Biochemist: What is the starting design, and how does it sit on its target?

The target is a DUF192 domain-containing protein: MDPKAMRRRQVTSLLLGSLAVLPALAARPAGAQQGPQRPLPAEPLTIITRDGKRHVFNVEMATDTEQQRIGLMFRQRVAPDGGMLFDWGRPMQSGMWMRNTITSLDMIFIKQDGTVDRIAERTVPRSEAVIQSNGPVRATLELAAGTAERLGIRVGDKVEQRIFGNG

The binder is this nanobody: QVQLQESGGGLVQAGGSLRLSCTYSGQFFDDFLMGWFRQAPGKERETVATIRSRDGATQYADAVKGRFTISRDNAKDTVYLEMNSLKPEDTAVYYCASADLTGGPFTWRNWGQGTQVTVSS

In silico complex, binder last:
């Protein structure tokens, strides 16, 4: 194969004529992921419940499109003090599902100021039912199933973490 | 690029009905959501109802369950919101939106301009 021929044709494919390549890449289904992603860099996160108790987690930070697309897919378990924080970058109407996710989770949707918007407890593994935020949220936090009930985490509680400007 | 256009808003008395329409065009992935959202003055935009393209599965906000119905006509590329038993608190600008379901989490990226619904006492 001639590498120079490939490079020269690459220049013209950046125009409008390369639209079919871009949609095909963007259309790649999540089912193409075959196993869990490597652990992401983790950061501390604290949830403060109405009784004033502070609950500290060490959560993997999902900050780019690929990290967020894979999320916790195929993970066998989530540690009781672990989890994953999906950073949307700005307040957005957002949603999650359990596609390719084989362990149950608690999903916590969090506003820009760190206030819990919505909690979906004990999500169903592999379910493709969509779970959505109530309003615009800055982030979604996924924890081991049952954590919210065990610790008394409720809508309106505060989350402290670097991305909210409060932790 | 995706384009969404709402219609059917207006003024209606409490207890009345309206049908909103959203015509959509452009490139969509195989699996996507269409949805209706609303924003009352001074409030955040909120989900009203959604419908999934692949299987027609619907979800509704608690405040509208039993009163509103979302549906989709694939032949016309149109999503509807049938609103019955309207209340003054349903007064808002209603937005049509779409989201691609290409992987894990998603955000609602495509929005119409909105249509006003006003419910008088």
């Amino acid at each position: 194969m001639d590498p120079k021929a490939m490079r020269r044709r690459q220049v013209t494919s950046l125009l409008l004529g390369s639209l079919a390549v871009l949609p095909a890449l963007a259309a790649r289904p999540a089912g193409a992921q075959q196993g869990p992603q490597r652990p992401l860099p983790a950061e501390p996160l604290t949830i403060i419940t109405r009784d004033g108790k502070r609950h500290v987690f060490n959560v993997e930070m999902a900050t780019d499109t690929e990290q967020q697309r894979i999320g916790l897919m195929f993970r066998q378990r989530v540690a009781p003090d672990g989890g994953m924080l999906f950073d949307w970058g700005r307040p957005m109407q957002s949603g999650m599902w359990m596609r390719n996710t084989i362990t149950s989770l608690d999903m916590i949707f969090i506003k820009q100021d760190g206030t819990v918007d919505r909690i979906a407890e004990r999500t169903v593994p592999r379910s493709e039912a969509v779970i959505q935020s109530n309003g615009p949220v800055r982030a979604t936090l996924e924890l081991a199933a049952g954590t919210a009930e065990r610790l008394g985490i409720r809508v309106g509680d505060k989350v402290e973490q670097r991305i909210f400007g409060n932790g | 690029q995706v384009q969404l256009q709402e219609s059917g808003g207006g003024l209606v008395q409490a207890g009345g009905s309206l049908r909103l329409s959203c015509t959509y065009s452009g490139q969509f992935f195989d699996d996507f959501l269409m949805g209706w959202f609303r924003q009352a003055p001074g409030k955040e935009r909120e989900t009203v109802a959604t419908i999934r393209s692949r299987d027609g599965a619907t979800q509704y906000a608690d405040a509208v369950k039993g009163r509103f119905t979302i549906s989709r006509d694939n032949a016309k590329d149109t999503v509807y919101l049938e609103m019955n038993s309207l209340k003054p608190e349903d007064t808002a600008v209603y937005y049509c939106a779409s989201a691609d379901l290409t992987g894990g989490p998603f955000t609602w990226r495509n929005w119409g301009q909105g249509t006003q619904v006003t419910v008088s006492s």

Structural biologist: The structures and binding effects here are all computed estimates, not measurements. Numbering runs sequentially along each chain, with no antibody scheme. The binder's CDR3 lies along a target loop, with F106 and W108 forming backbone hydrogen bonds to target G95 and Q93, and P105 nestled among target Q68, R69, F86, W88 and M96. CDR2 makes polar contacts with target E128, V130 and Q132, while framework E44 forms a salt bridge with target K111.

Biochemist: The first round substitutes P105L in the binder. Is that better, worse or the same for binding?

Structural biologist: About the same, as predicted. The pose shifts, and leucine keeps target F86, W88 and M96 while trading Q68 and R69 for T140. Another nonpolar side chain seems to serve equally well, so the starting design stays.

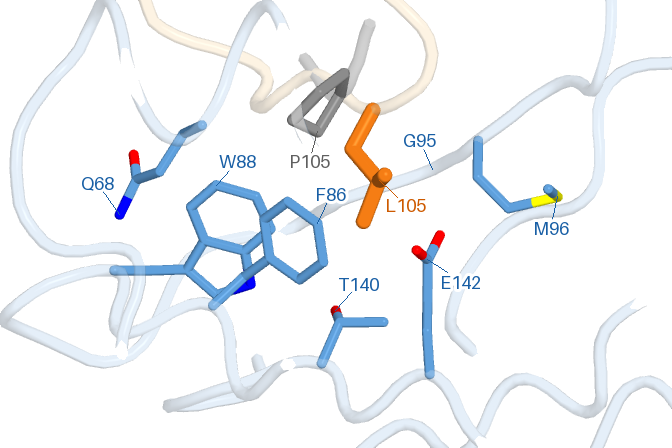
P105L near target F86, W88, M96 and T140, with the old side chain gray, the new one orange and target residues blue. Throughout, dashed lines are the polar contacts of just the one model drawn; the text counts only contacts that most of the models share.

Biochemist: Is the interaction likely to be reinforced by P105D?

Structural biologist: No, it is predicted to be badly undermined. The binder can no longer be placed reliably, so its new contacts are unknown. Burying a charge beside target F86, W88 and M96 is probably costly.

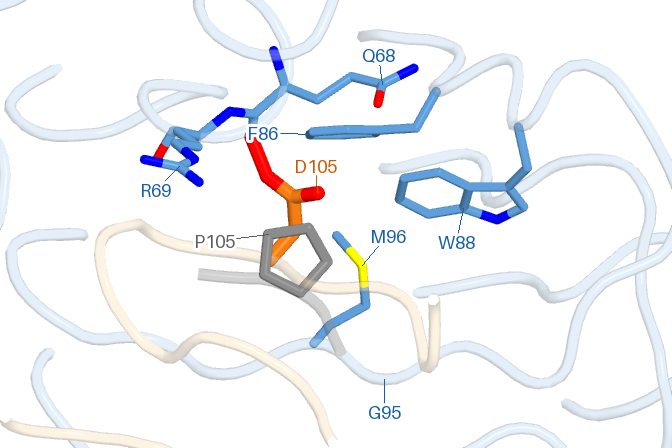
P105D with target Q68, R69, F86, W88 and M96.

Biochemist: How would you classify W108S: enhancing, neutral or detrimental?

Structural biologist: Strongly detrimental to predicted affinity. Tryptophan rests against target Q93 and Q132 and hydrogen-bonds to the latter. With serine there is no trustworthy pose, plausibly because so small a side chain cannot cover that surface.

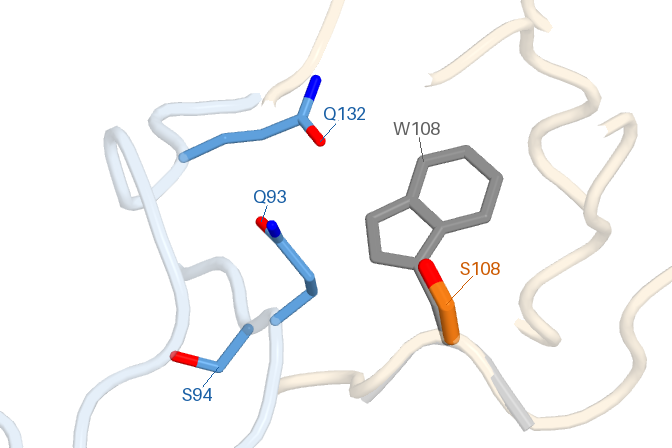
W108S laid onto the earlier design's pose, with target Q93, S94 and Q132.

Biochemist: Does W108F weaken binding?

Structural biologist: No, it is predicted to strengthen it, and it is carried forward. Phenylalanine keeps the backbone hydrogen bond and packing with target Q93 but gives up Q132. The pose shifts, and binder L101 meets target V130. The smaller ring may fit more easily, though the contacts alone don't explain the gain.

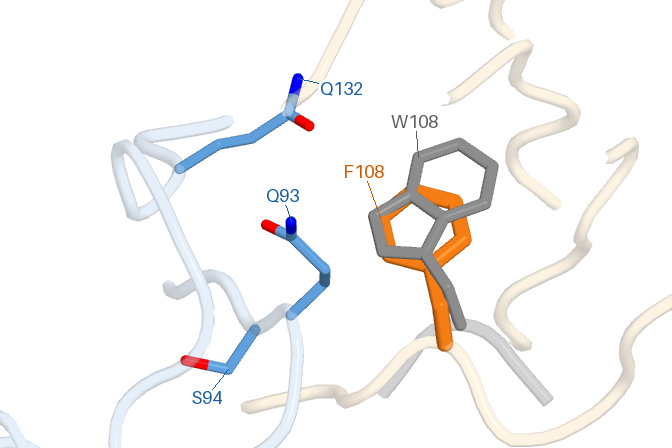
W108F with target Q93, S94 and Q132.

Biochemist: Suppose someone claims that F28Y beats the best design so far. Agree or disagree?

Structural biologist: Disagree; predicted binding is about equal. Neither ring at this CDR1 position makes lasting contact with the target, and F28 stays.

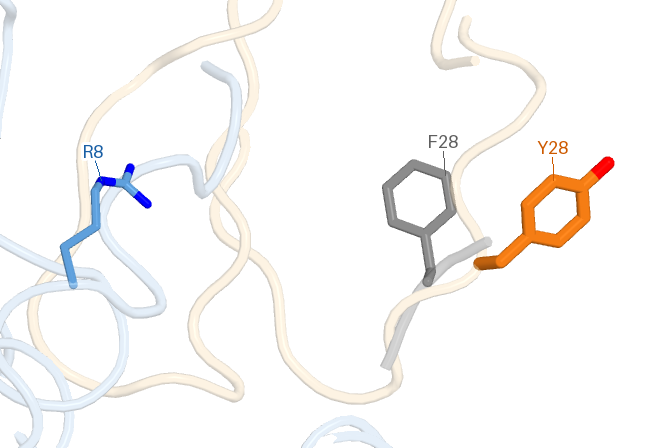
F28Y with target R8.

Biochemist: What verdict would you give G104V?

Structural biologist: Unfavourable; computed binding goes down. Glycine, in CDR3, only grazes target R69 and W97. Valine reaches target M96, but the pose shifts: binder P105 loses target R69 and F86, and binder R109 comes near the like-charged target R90. The loop may have little room for a side chain here.

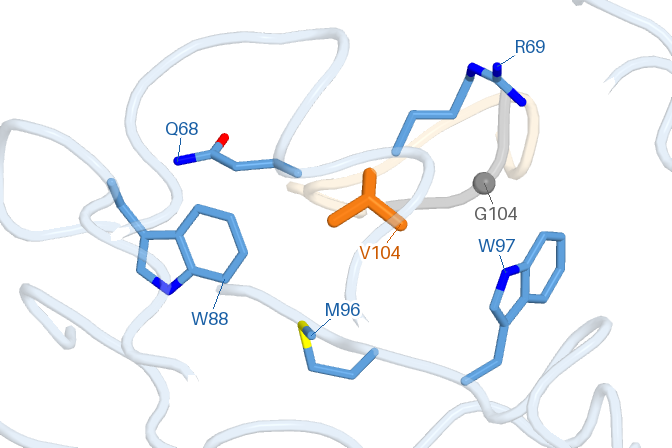
G104V with the old binder laid onto the new pose, showing target R69, M96 and W97.

Biochemist: Is R52D better, worse or the same as the best design so far?

Structural biologist: About the same in the prediction, so R52 stays. This CDR2 arginine hydrogen-bonds to the backbone of target E128, whereas aspartate just brushes target V130. Binder R54 picks up a bond to that backbone and a contact with target W97, which may compensate.

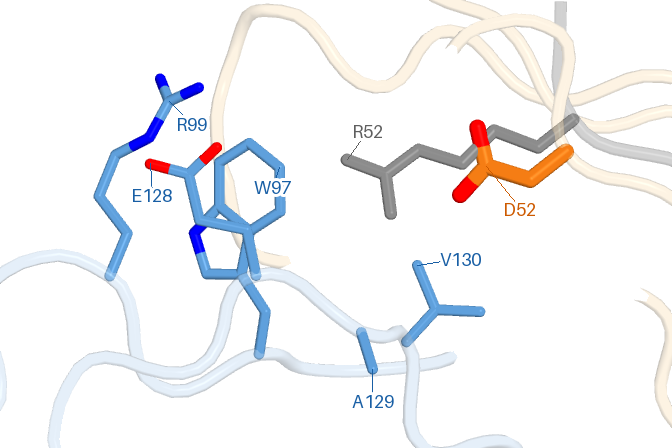
R52D with target W97, R99, E128 and V130.

Biochemist: Is F108Y likely to reinforce the interaction?

Structural biologist: Yes, it is expected to, and this becomes the best design so far. Tyrosine holds target Q93 as phenylalanine does, and restores packing and a hydrogen bond with target Q132. Tryptophan has those contacts too, so the advantage probably lies in combining a smaller ring with a polar tip.

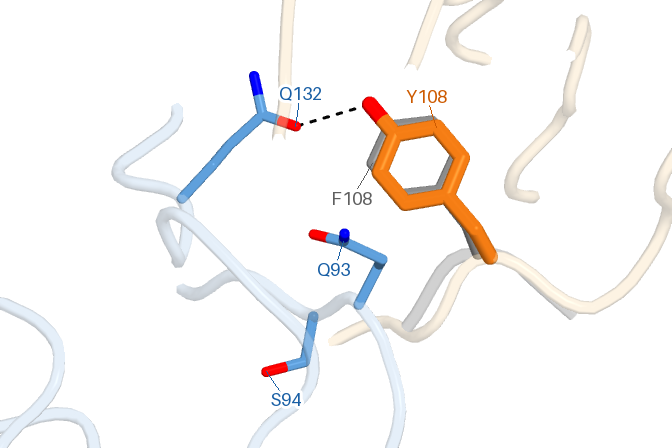
F108Y with target Q93, S94 and Q132.

Biochemist: Is G104Y enhancing, neutral or detrimental?

Structural biologist: Detrimental to modelled affinity. Where glycine hardly meets target W97, tyrosine lies against both W97 and R69. But the pose moves, separating binder F106 from target S94 and binder T107 from target W88. As with valine, a local contact seems to come at the expense of the neighbours' fit.

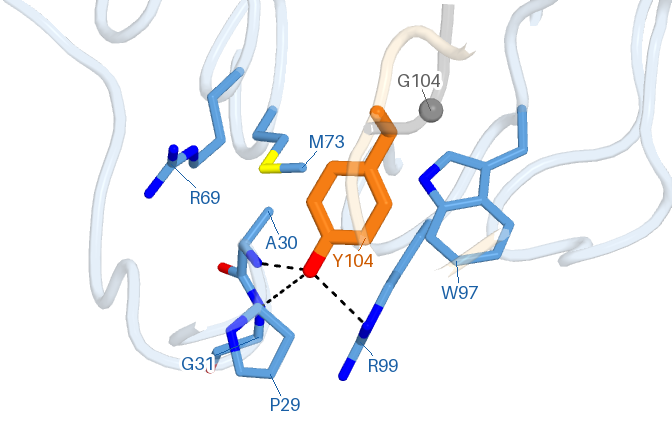
G104Y with target R69, M73, W97 and R99.

Biochemist: Does Q59F weaken binding?

Structural biologist: Yes, it is predicted to. This CDR2 glutamine hydrogen-bonds to target Q132 and the backbone of V130. Phenylalanine can form neither bond and, in a shifted pose, only skims target R118 and Q132. Losing those polar links is the likely cost.

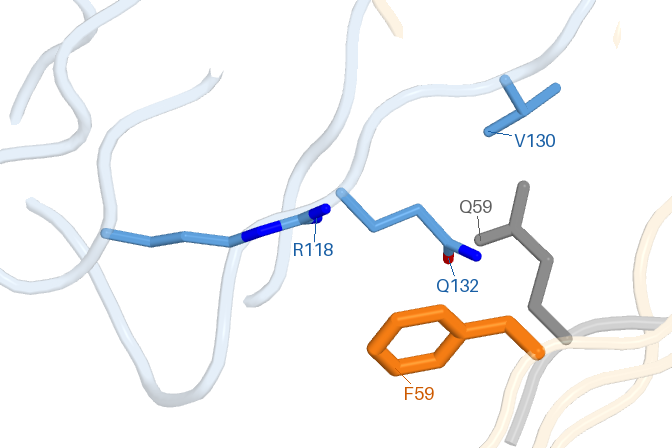
Q59F with target R118, V130 and Q132.

Biochemist: Take the claim that Q27H improves on the best design so far. Agree or disagree?

Structural biologist: Disagree; the two are computed to bind about equally. Neither residue at this CDR1 position engages the target steadily. Binder R109 gains a contact with target M92 to no evident benefit, and Q27 stays.

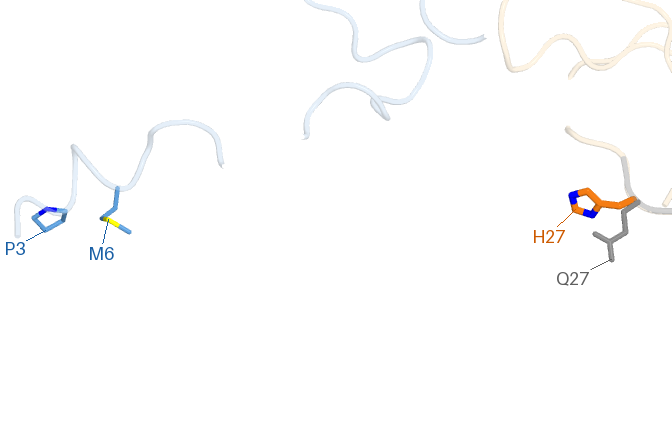
Q27H with target P3 and M6.

Biochemist: What is your verdict on F106S?

Structural biologist: Very unfavourable; predicted binding drops steeply. Phenylalanine spans two stretches of the target, touching S94 and G95 in one and V130 and Q132 in the other. Serine retains only the backbone hydrogen bond to G95, and binder P105 loses target Q68 and W88. The ring appears to anchor this part of CDR3.

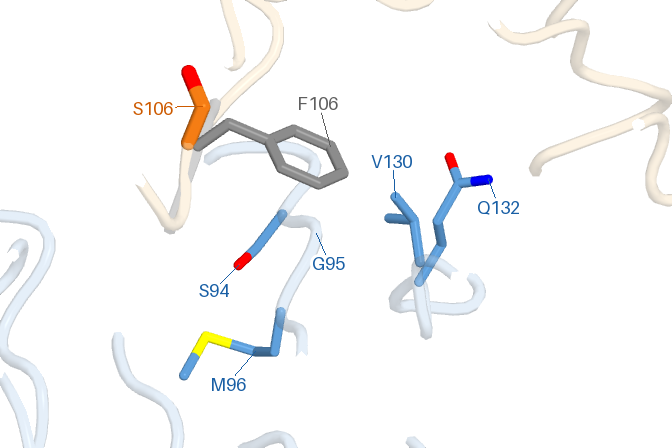
F106S with target S94, G95, V130 and Q132.

Biochemist: And is F106H better, worse or the same?

Structural biologist: Far worse, by prediction. Histidine keeps the backbone bond and still touches target G95 and V130, but loses S94 and Q132. Binder T50 and Q59 also lose their hydrogen bonds to target Q132. Taken with serine, this suggests that the site needs a large nonpolar ring.

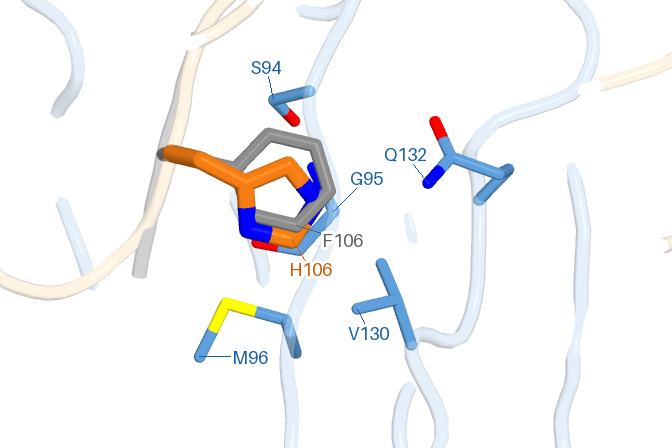
F106H with target S94, G95, V130 and Q132.

Biochemist: Is the interaction likely to be reinforced by P105V?

Structural biologist: No, it is expected to stay much as it is, so proline remains. In a shifted pose, valine keeps target Q68, W88 and M96 and exchanges R69 for F86. As in the leucine round, nonpolar character seems to matter more than exact shape.

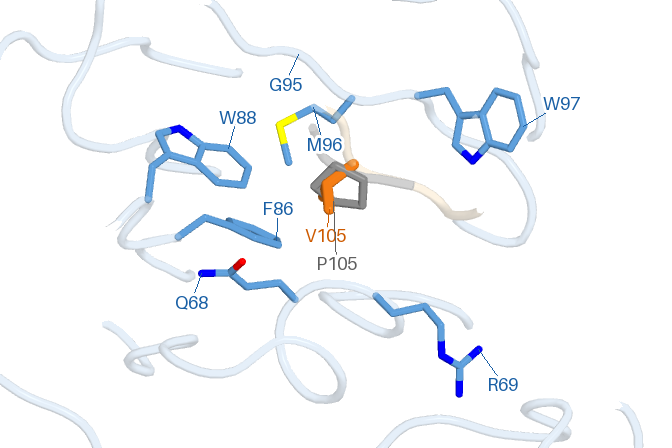
P105V with target Q68, R69, F86, W88 and M96.

Biochemist: How would you classify T107F: enhancing, neutral or detrimental?

Structural biologist: Enhancing for predicted affinity, and it is kept. Phenylalanine meets the same target residues as threonine: W88, M92 and S94. The pose shifts, and binder F106 gains target M96. A broad ring probably suits the tryptophan and methionine surface better than a small polar side chain does.

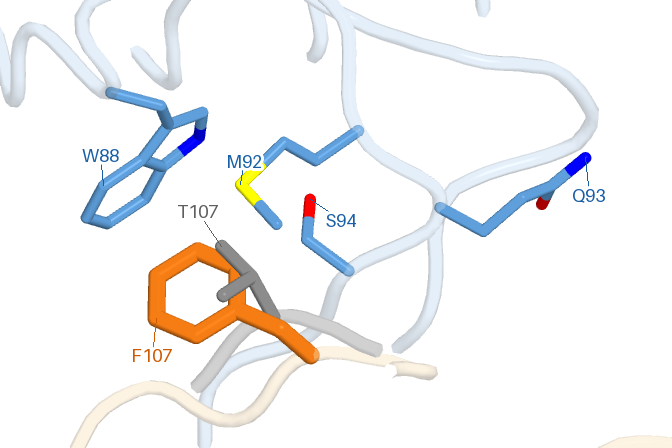
T107F with target W88, M92, Q93 and S94.

Biochemist: Which design is best overall?

Structural biologist: The one carrying T107F+W108Y, with position 108 reached by way of phenylalanine. It is predicted to bind far better than the start, and its interface is modelled with confidence.

Its sequence is: QVQLQESGGGLVQAGGSLRLSCTYSGQFFDDFLMGWFRQAPGKERETVATIRSRDGATQYADAVKGRFTISRDNAKDTVYLEMNSLKPEDTAVYYCASADLTGGPFFYRNWGQGTQVTVSS

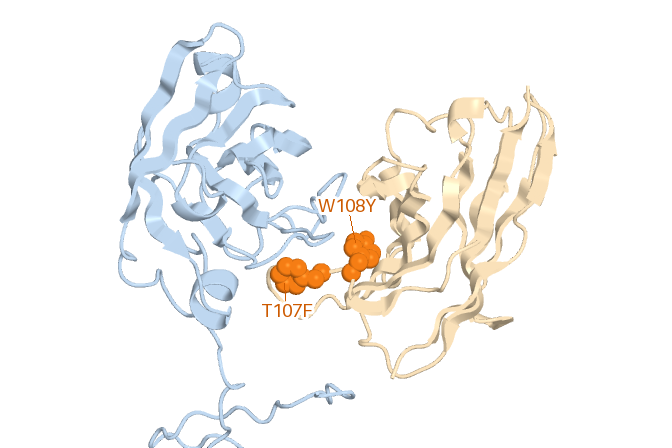
The whole final complex, with the target pale blue, the binder pale orange and the T107F+W108Y side chains as orange spheres.

Biochemist: So what does this target want from a binder?

Structural biologist: The predictions favor a CDR3 that pairs its backbone with target Q93 and G95 and presents a run of aromatic side chains. That means phenylalanine at 106 between target G95 and V130, phenylalanine at 107 against target W88 and M92, and tyrosine at 108 reaching target Q132. They also favor glycine at binder position 104, a nonpolar residue such as proline, leucine or valine at 105, and a hydrogen-bonding glutamine at 59.

The substitutions tried at binder positions 27, 28 and 52 make little predicted difference. What the predictions argue against is bulk at 104, a negative charge at 105, a smaller polar residue at 106, shrinking 108 to serine, and trading the hydrogen bonds at 59 for a nonpolar ring.